Refining a minibinder against an Escherichia coli peptidase C39 domain

The target was a peptidase C39 domain-containing protein from Escherichia coli. The site on it combined strands, neighbouring loops and parts of helices, and offered both hydrophobic and polar groups to a 73-residue minibinder. All structures and changes in binding described here were predicted by a computational model, and none was measured.

Target sequence: MPAKIPEENISGKVFVEPVVLEGGAGGNWTVFDEVLDSNVIKQLTLTGCGAACGEMLLRDRYIFVTQNVIGTELTSMTSLANKLNKFDVGWEGNAVSESSLYALSNTGSWGAMIWDSGSKVGHWVLVKGVDDAGNVIIYDPYQGSRYLMTEQEFKEVWNGHSVYKP

Starting binder: QRRRGRGRSFDDFTPQELRYFLIMFMDIEDASDDFLDALMNNPEFRQLFQQMLDSGFPSREFRRLREIIDRLQ

Computed backbone of the complex, before any changes:
Amino acid sequence: MPAKIPEENISGKVFVEPVVLEGGAGGNWTVFDEVLDSNVIKQLTLTGCGAACGEMLLRDRYIFVTQNVIGTELTSMTSLANKLNKFDVGWEGNAVSESSLYALSNTGSWGAMIWDSGSKVGHWVLVKGVDDAGNVIIYDPYQGSRYLMTEQEFKEVWNGHSVYKP
Amino acid sequence: QRRRGRGRSFDDFTPQELRYFLIMFMDIEDASDDFLDALMNNPEFRQLFQQMLDSGFPSREFRRLREIIDRLQ
């Protein structure tokens, strides 16, 4: 597991600051206000980002299936949707245009595949929605963290591959 | 953050990294080493993959990459 940036201990005080990380899973996308959040399900394996997102997506619909039962292997949008459809109905895995951000966010939480060439593997994150300032709310299973991305930054690294329930 | 993938060459990808790409983006779980080598040496695949690295993930490049993959599979 990659370590968080160490906190500096100054003269007997524990100094806790928000951690700003340069993306999850070794990627290079820019985030802000990143915090560890127990409501974010941390992936159990290096390949398990899709399964962890799957668990959160089902949990948000009150269906409780662990990521191990879903299956922690690397997964495409089609395979992830098929896995979710074993426990629910109506999940779709499609490549959509970046203009679909708000429409998808209005369906509830959904899974987005993000990738830049630095990560080389692709990474599933859960989008909770878009806040009042237009920032994309991300639950990232890599470390079990929640963060924001600007809409512009999200659209630059979201490849359109998505898992959602209309 | 603009120009993500800038300076990245497909020549820097290992066969295992291509395998991961095939799993996550093409739904191909069990590519053989020979198949990976065929893709890595295919000029059209390399050009399209490099275009994707330079500009992000346009759907047109994915469809064309898929056509090459299907032809060689």

At the start, the binder's first helix laid Tyr20, Ile23 and Met24 against target Leu74, and Phe25 against target Met113, Trp115 and His161. Binder Glu17 formed a salt bridge with target Lys120, Asp27 hydrogen-bonded to target Ser76 and Ser79, and Phe57 reached from a loop to target Trp115 and Asn159.

The first mutant combined P58K and S59E, and it ranked better than the starting design. Neither loop position had held a lasting contact before. Now binder Glu59 rested against target Ala95, while Lys58 had no consistent partner, and binder Tyr20 also reached target Val121. Replacing a rigid proline may have let the loop settle differently, but the two effects could not be separated. Both edits were carried forward.

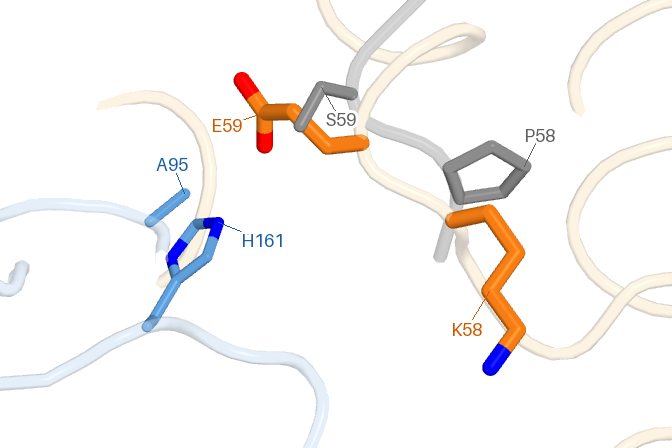
P58K and S59E near target Ala95 and His161, with old side chains in gray, new ones in orange and target residues in blue. In every panel, a dashed line is a polar contact in that particular model; the text counts only contacts that most of the models share.

M24F ranked far worse than the running best. Binder Met24 had nestled among target Leu74, Met113, Val121 and Gly122, and with phenylalanine the model could not place the binder reliably. A rigid ring probably did not fit where a flexible chain had.

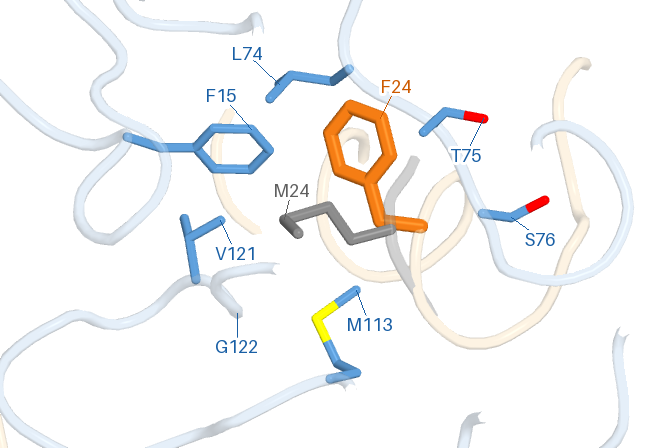
M24F with target Leu74, Met113, Val121 and Gly122.

M24Q was predicted to stabilize the complex. Binder Gln24 kept the contacts with target Leu74, Met113 and Gly122, gave up Val121, and added a hydrogen bond to the Gly122 backbone. Glutamine is about as slim and long as methionine, so it plausibly filled the same space while satisfying a polar backbone group. This mutant became the running best.

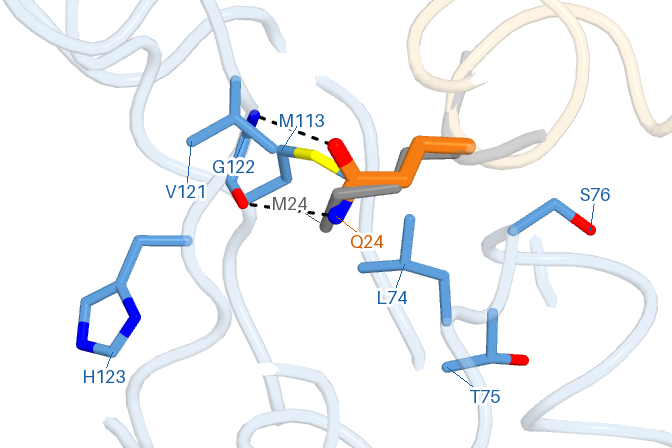
M24Q with target Leu74, Met113, Gly122 and His123.

F57G left the ranking about the same. Binder Phe57 had leaned on target Trp115, which glycine only grazed. The binder repositioned, however, bringing its Phe62 against target Trp115 and Asn159 and its Leu53 backbone into a hydrogen bond with target Ser117. These gains may have offset the missing ring. The edit was not kept.

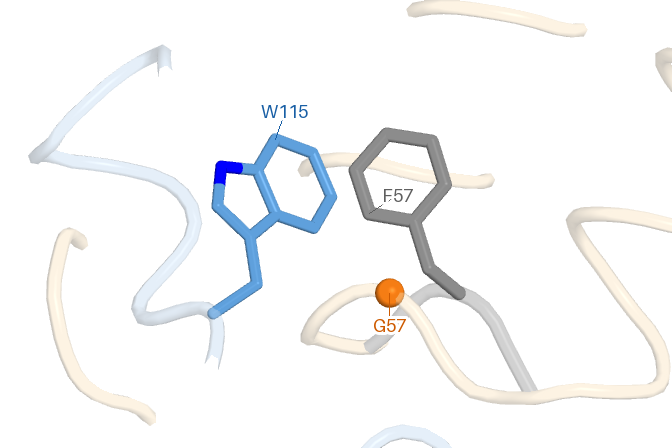
F57G beside target Trp115.

With I23E, the design ranked far worse. Binder Ile23 had lain against target Leu74, and the mutant had no dependable binding arrangement. A carboxylate is costly to strip of water and makes a poor partner for leucine, which likely explained the loss.

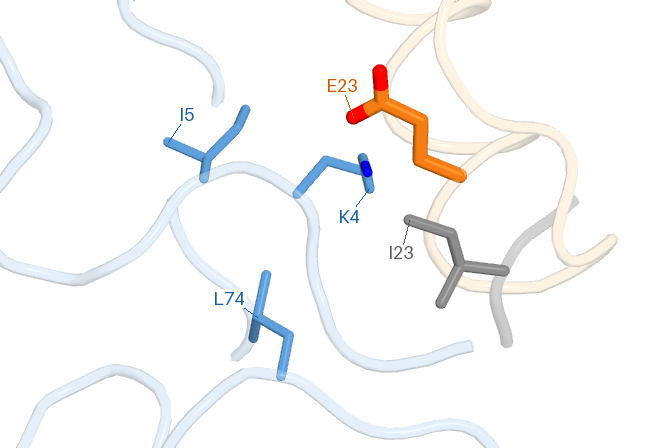
I23E with target Lys4, Ile5 and Leu74.

Together, Q24S and G56Q were predicted to destabilize the complex greatly. Binder Gln24 had been hydrogen-bonded to target Gly122, whereas Gly56 had only brushed target Asn159. The mutant's placement was uncertain. Shortening residue 24 was the likelier cause, though this pair alone could not show it.

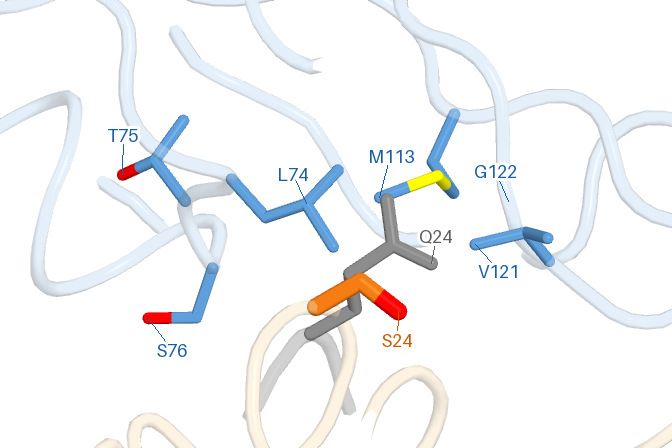
Q24S with target Leu74, Met113 and Gly122.

K58Q ranked worse. In the running best, binder Lys58 had come to hydrogen-bond to the backbone of target Lys155 and Trp158. Glutamine held neither, and the binder moved, its Phe21 meeting target Trp115. A long side chain with a positive tip probably suited those backbone oxygens better than a shorter, neutral one.

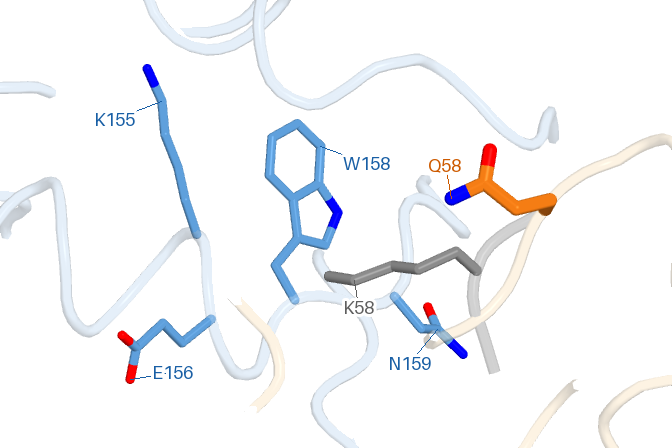
K58Q near target Lys155, Glu156, Trp158 and Asn159.

The mutant carrying R6A and Q24R ranked far worse. Binder Arg6 had no regular partner to lose, but Gln24 sat closely among target Leu74, Met113 and Gly122. No trustworthy complex emerged. Arginine's length and charge at position 24 were the natural suspects, although neither edit was tried alone.

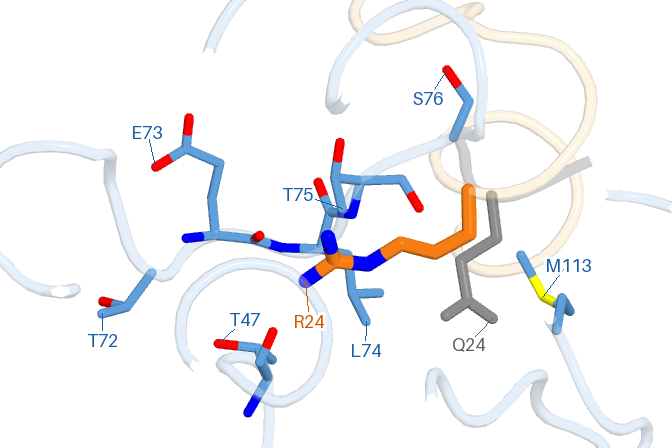
Q24R laid onto the earlier design's pose, near target Glu73, Leu74, Ser76 and Met113.

Q24H was predicted to be strongly destabilizing. Where glutamine had bonded to the target Gly122 backbone, histidine left the model unable to settle on a bound position. Histidine can form hydrogen bonds too, so its failure, like that of phenylalanine, suggested that a ring was the wrong shape.

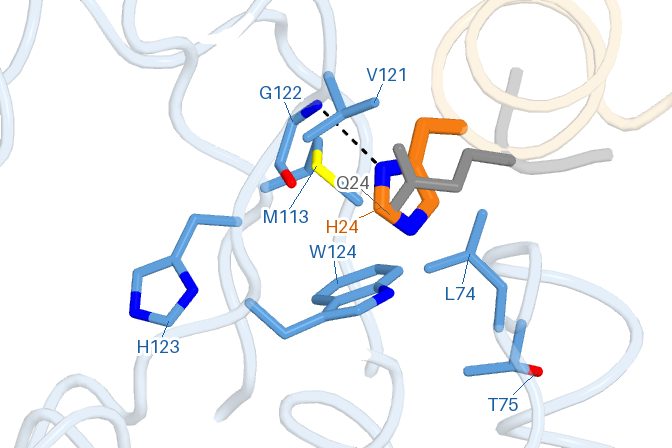
Q24H with target Leu74, Met113, Gly122 and Trp124.

Q24S on its own ranked far worse, and again the binder could not be docked with any certainty. Serine was presumably too short to fill the space between target Leu74 and Met113 or to reach Gly122. This edit was therefore enough to account for the earlier result with G56Q.

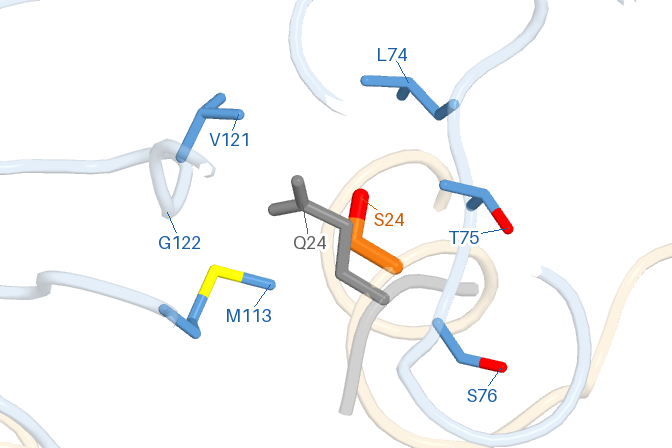
Q24S among target Leu74, Thr75, Met113 and Gly122.

The next mutant joined R4Y, E29N, G56H and E59Y, and it ranked worse. Binder Arg4 had by then lost its starting contacts, and Tyr4 only skimmed target Asn28 and Gly118. Binder Asn29 gave up a faint touch on target Ser79, His56 lay against target Asp116, and residue 59 traded light contacts with target Ala95 and His161 for one with Asn159. The binder also moved, and no single edit could be blamed.

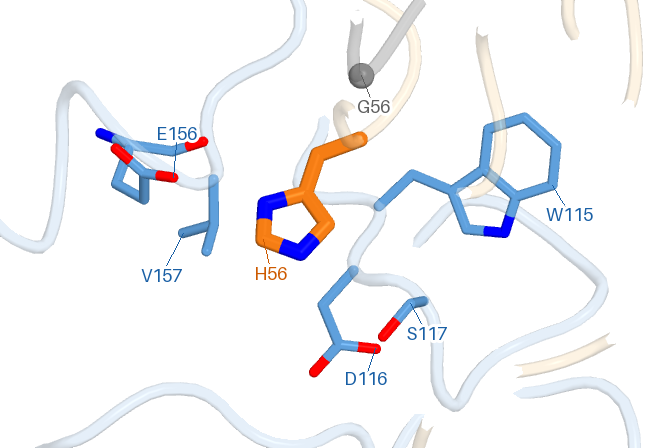
G56H near target Trp115, Asp116, Ser117 and Val157.

F57V made essentially no difference to the ranking. Binder Val57 still met target Trp115 and also reached Asn159. As the binder adjusted, its Phe21 and Met52 came against Trp115, but its Lys58 lost the hydrogen bond to target Lys155. As with glycine, neighbours seemed able to compensate for the missing ring. Phenylalanine stayed.

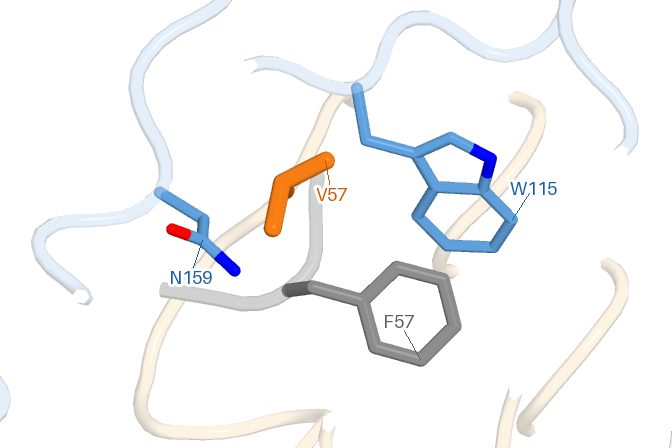
F57V with target Trp115 and Asn159.

K58T was predicted to destabilize the complex. Threonine lost the hydrogen bonds to the backbone of target Lys155 and Trp158. The binder resettled with its Phe21 on target Trp115 and its Phe57 on Asn159, which evidently did not make up the loss. Both replacements of Lys58 thus pointed to the value of its reach and charge.

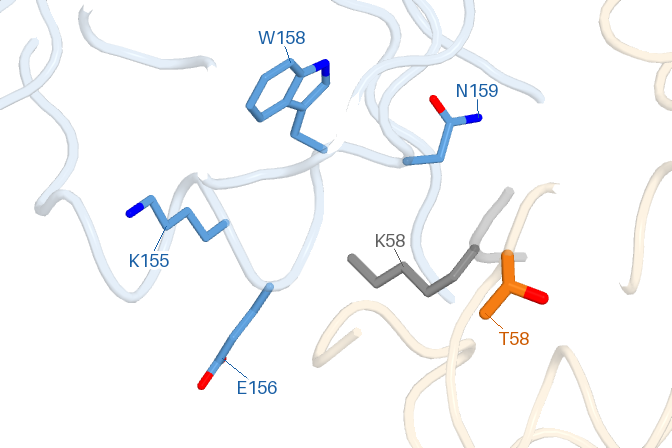
K58T near target Lys155, Trp158 and Asn159.

R8V ranked better. Binder Arg8 had no persistent contact in the running best, whereas valine sat against target Ser117. In the starting model the arginine had been close to target Lys120, so removing a like charge may have helped, along with the added packing. The edit was carried forward.

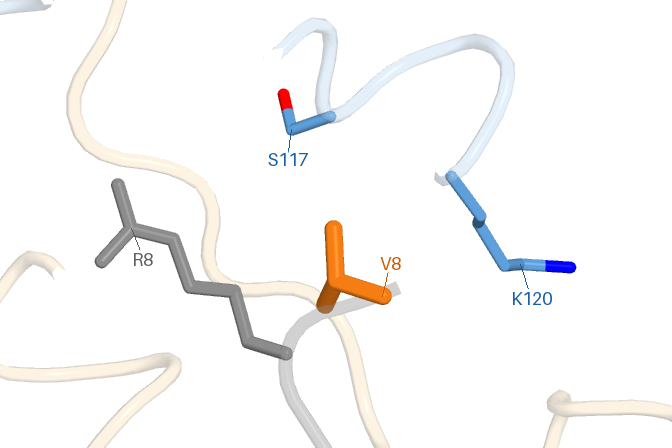
R8V with target Ser117 and Lys120.

Q24E ranked worse than this new running best. Binder Glu24 kept the contacts with target Leu74 and Gly122, including the backbone hydrogen bond, and also touched Met113. Because glutamate has nearly the shape of glutamine, the penalty probably came from partly burying a charge among hydrophobic side chains.

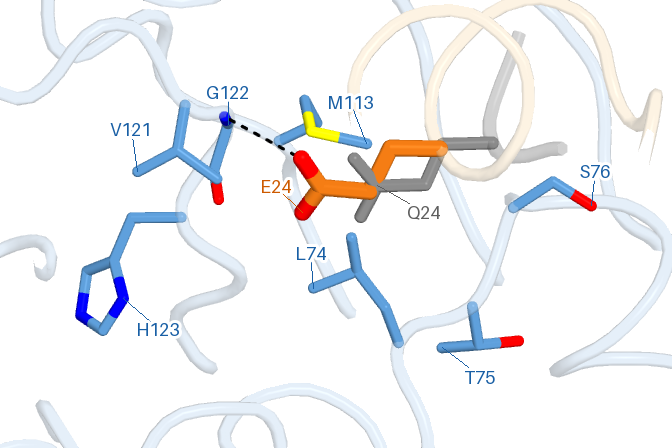
Q24E with target Leu74, Met113, Gly122 and His123.

Combining V8S, E17W, I23L and Q24H gave a mutant that ranked far worse. The replaced binder residues had all been engaged: Val8 with target Ser117, Glu17 with Lys120, Ile23 with Leu74, and Gln24 with Gly122. The model found no convincing way to seat the mutant. Since Q24H had done the same alone, little could be learned about the other edits.

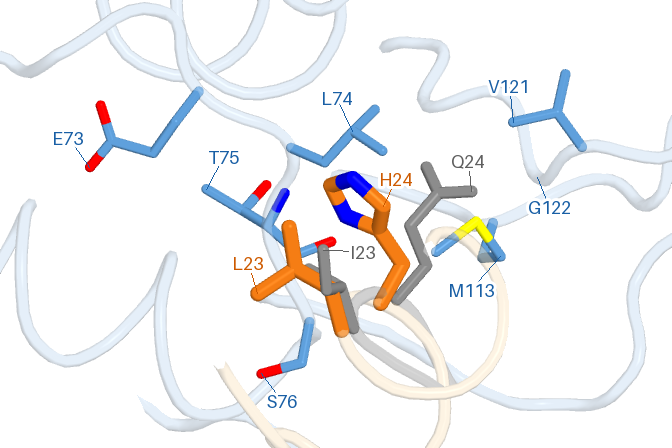
Q24H and I23L laid onto the earlier design's pose, near target Leu74, Met113 and Gly122.

V8L, F13I, E17L and F21I together were predicted to destabilize the complex severely. Binder Leu17 still touched target Lys120 but could not form the salt bridge, and binder Asp12 lost its backbone hydrogen bond to that lysine. Binder Ile13 lacked the contacts Phe13 had made with target Trp115 and Lys120. Binder residue 8 moved from target Ser117 to Lys120, while residue 21 remained marginal to target Trp115. The likely cost was leaving the lysine's charge without its polar partners, though the edits were not separated.

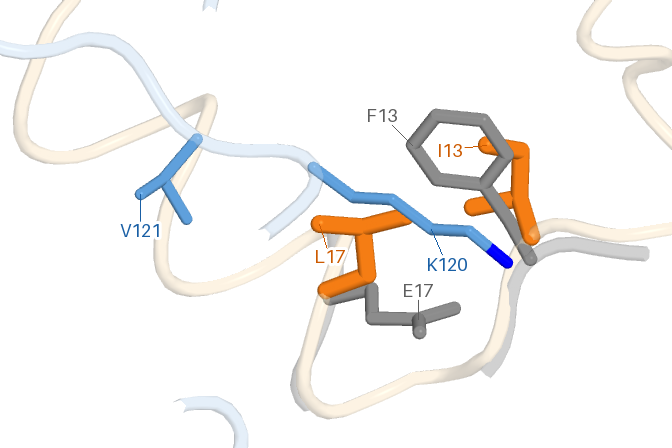
E17L and F13I near target Lys120 and Val121, with the old binder laid onto the new pose.

A mutant with Q1E, Y20N, F57M and E59S ranked better. Binder residue 1 stayed clear of the target, Asn20 still met target Leu74, and Met57 still met Trp115. Ser59, the original residue, left target Ala95 and lightly touched His161. Elsewhere, binder Lys58 gained target Asn159 and binder Phe25 lost Gly122. These small changes did not clearly explain the gain or single out an edit. All four were carried forward.

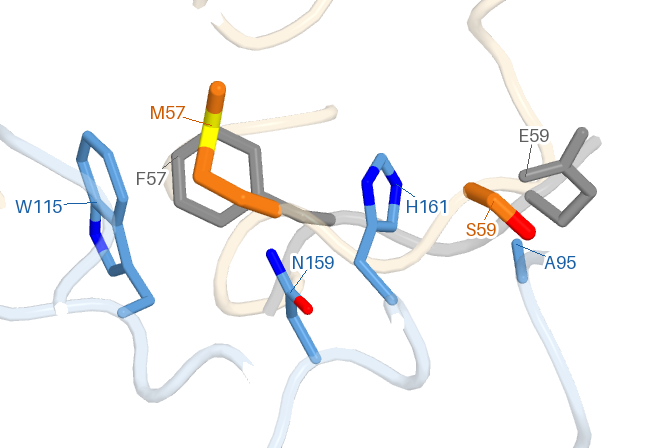
F57M and E59S with target Ala95, Trp115, Asn159 and His161.

L53Y ranked far worse. Like binder Leu53 in the third helix, tyrosine lay against target Trp115, and it added packing with Ser117 and hydrogen bonds to the backbone of Ser117 and Lys120. Binder Val8, however, lost its contact with Ser117. The larger side chain may have crowded it out, but the contacts alone did not explain so large a drop. The edit was dropped.

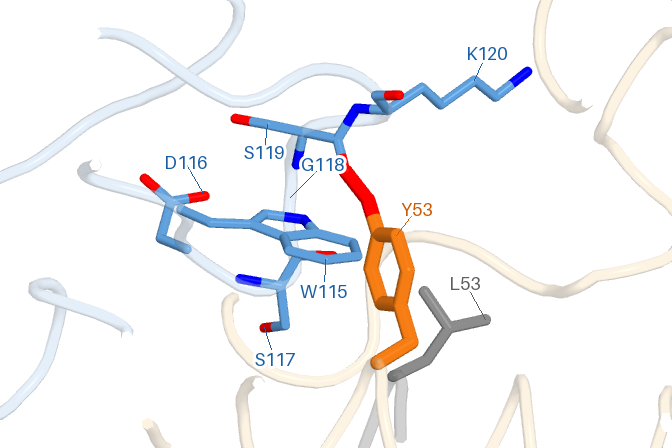
L53Y with target Trp115, Ser117 and Lys120.

The best design overall differed from the start by Q1E, R8V, Y20N, M24Q, F57M and P58K. It ranked far better than the starting binder, and its interface was modelled with confidence.

Final binder: ERRRGRGVSFDDFTPQELRNFLIQFMDIEDASDDFLDALMNNPEFRQLFQQMLDSGMKSREFRRLREIIDRLQ

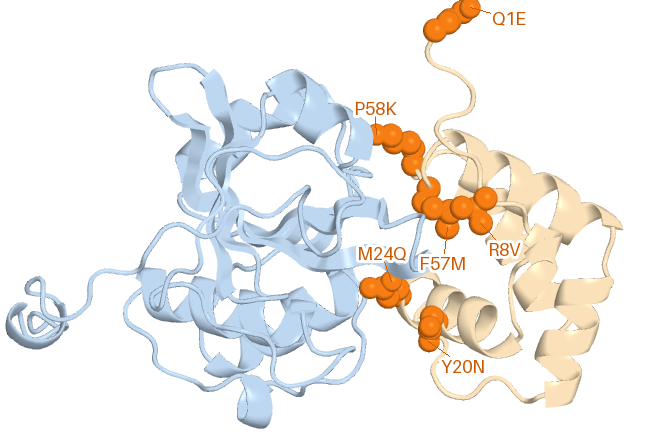
The final complex, with the target in pale blue, the binder in pale orange and side chains that differ from the start as orange spheres.

For this target, the predictions favored above all a slim, uncharged side chain of medium length at binder position 24, between target Leu74 and Met113. Glutamine, which also bonded to the Gly122 backbone, did best, and methionine was workable. Rings, a short serine and charged residues were choices to avoid. Next door, target Leu74 favored hydrophobic Ile23 over an acid. Binder Phe25, against target Met113, Trp115 and His161, and Asp27, bonded to target Ser76, persisted from start to finish but were never varied.

Around target Lys120 and Ser117, the predictions favored a small hydrophobic residue over arginine at binder position 8 and, on less direct evidence, keeping the Glu17 salt bridge and Phe13 packing. The target backbone near Lys155 was best served by lysine at binder position 58. Beside target Trp115, binder position 57 accepted side chains of very different sizes, whereas position 53 did far better with leucine than with a bulky tyrosine, despite the hydrogen bonds that tyrosine added.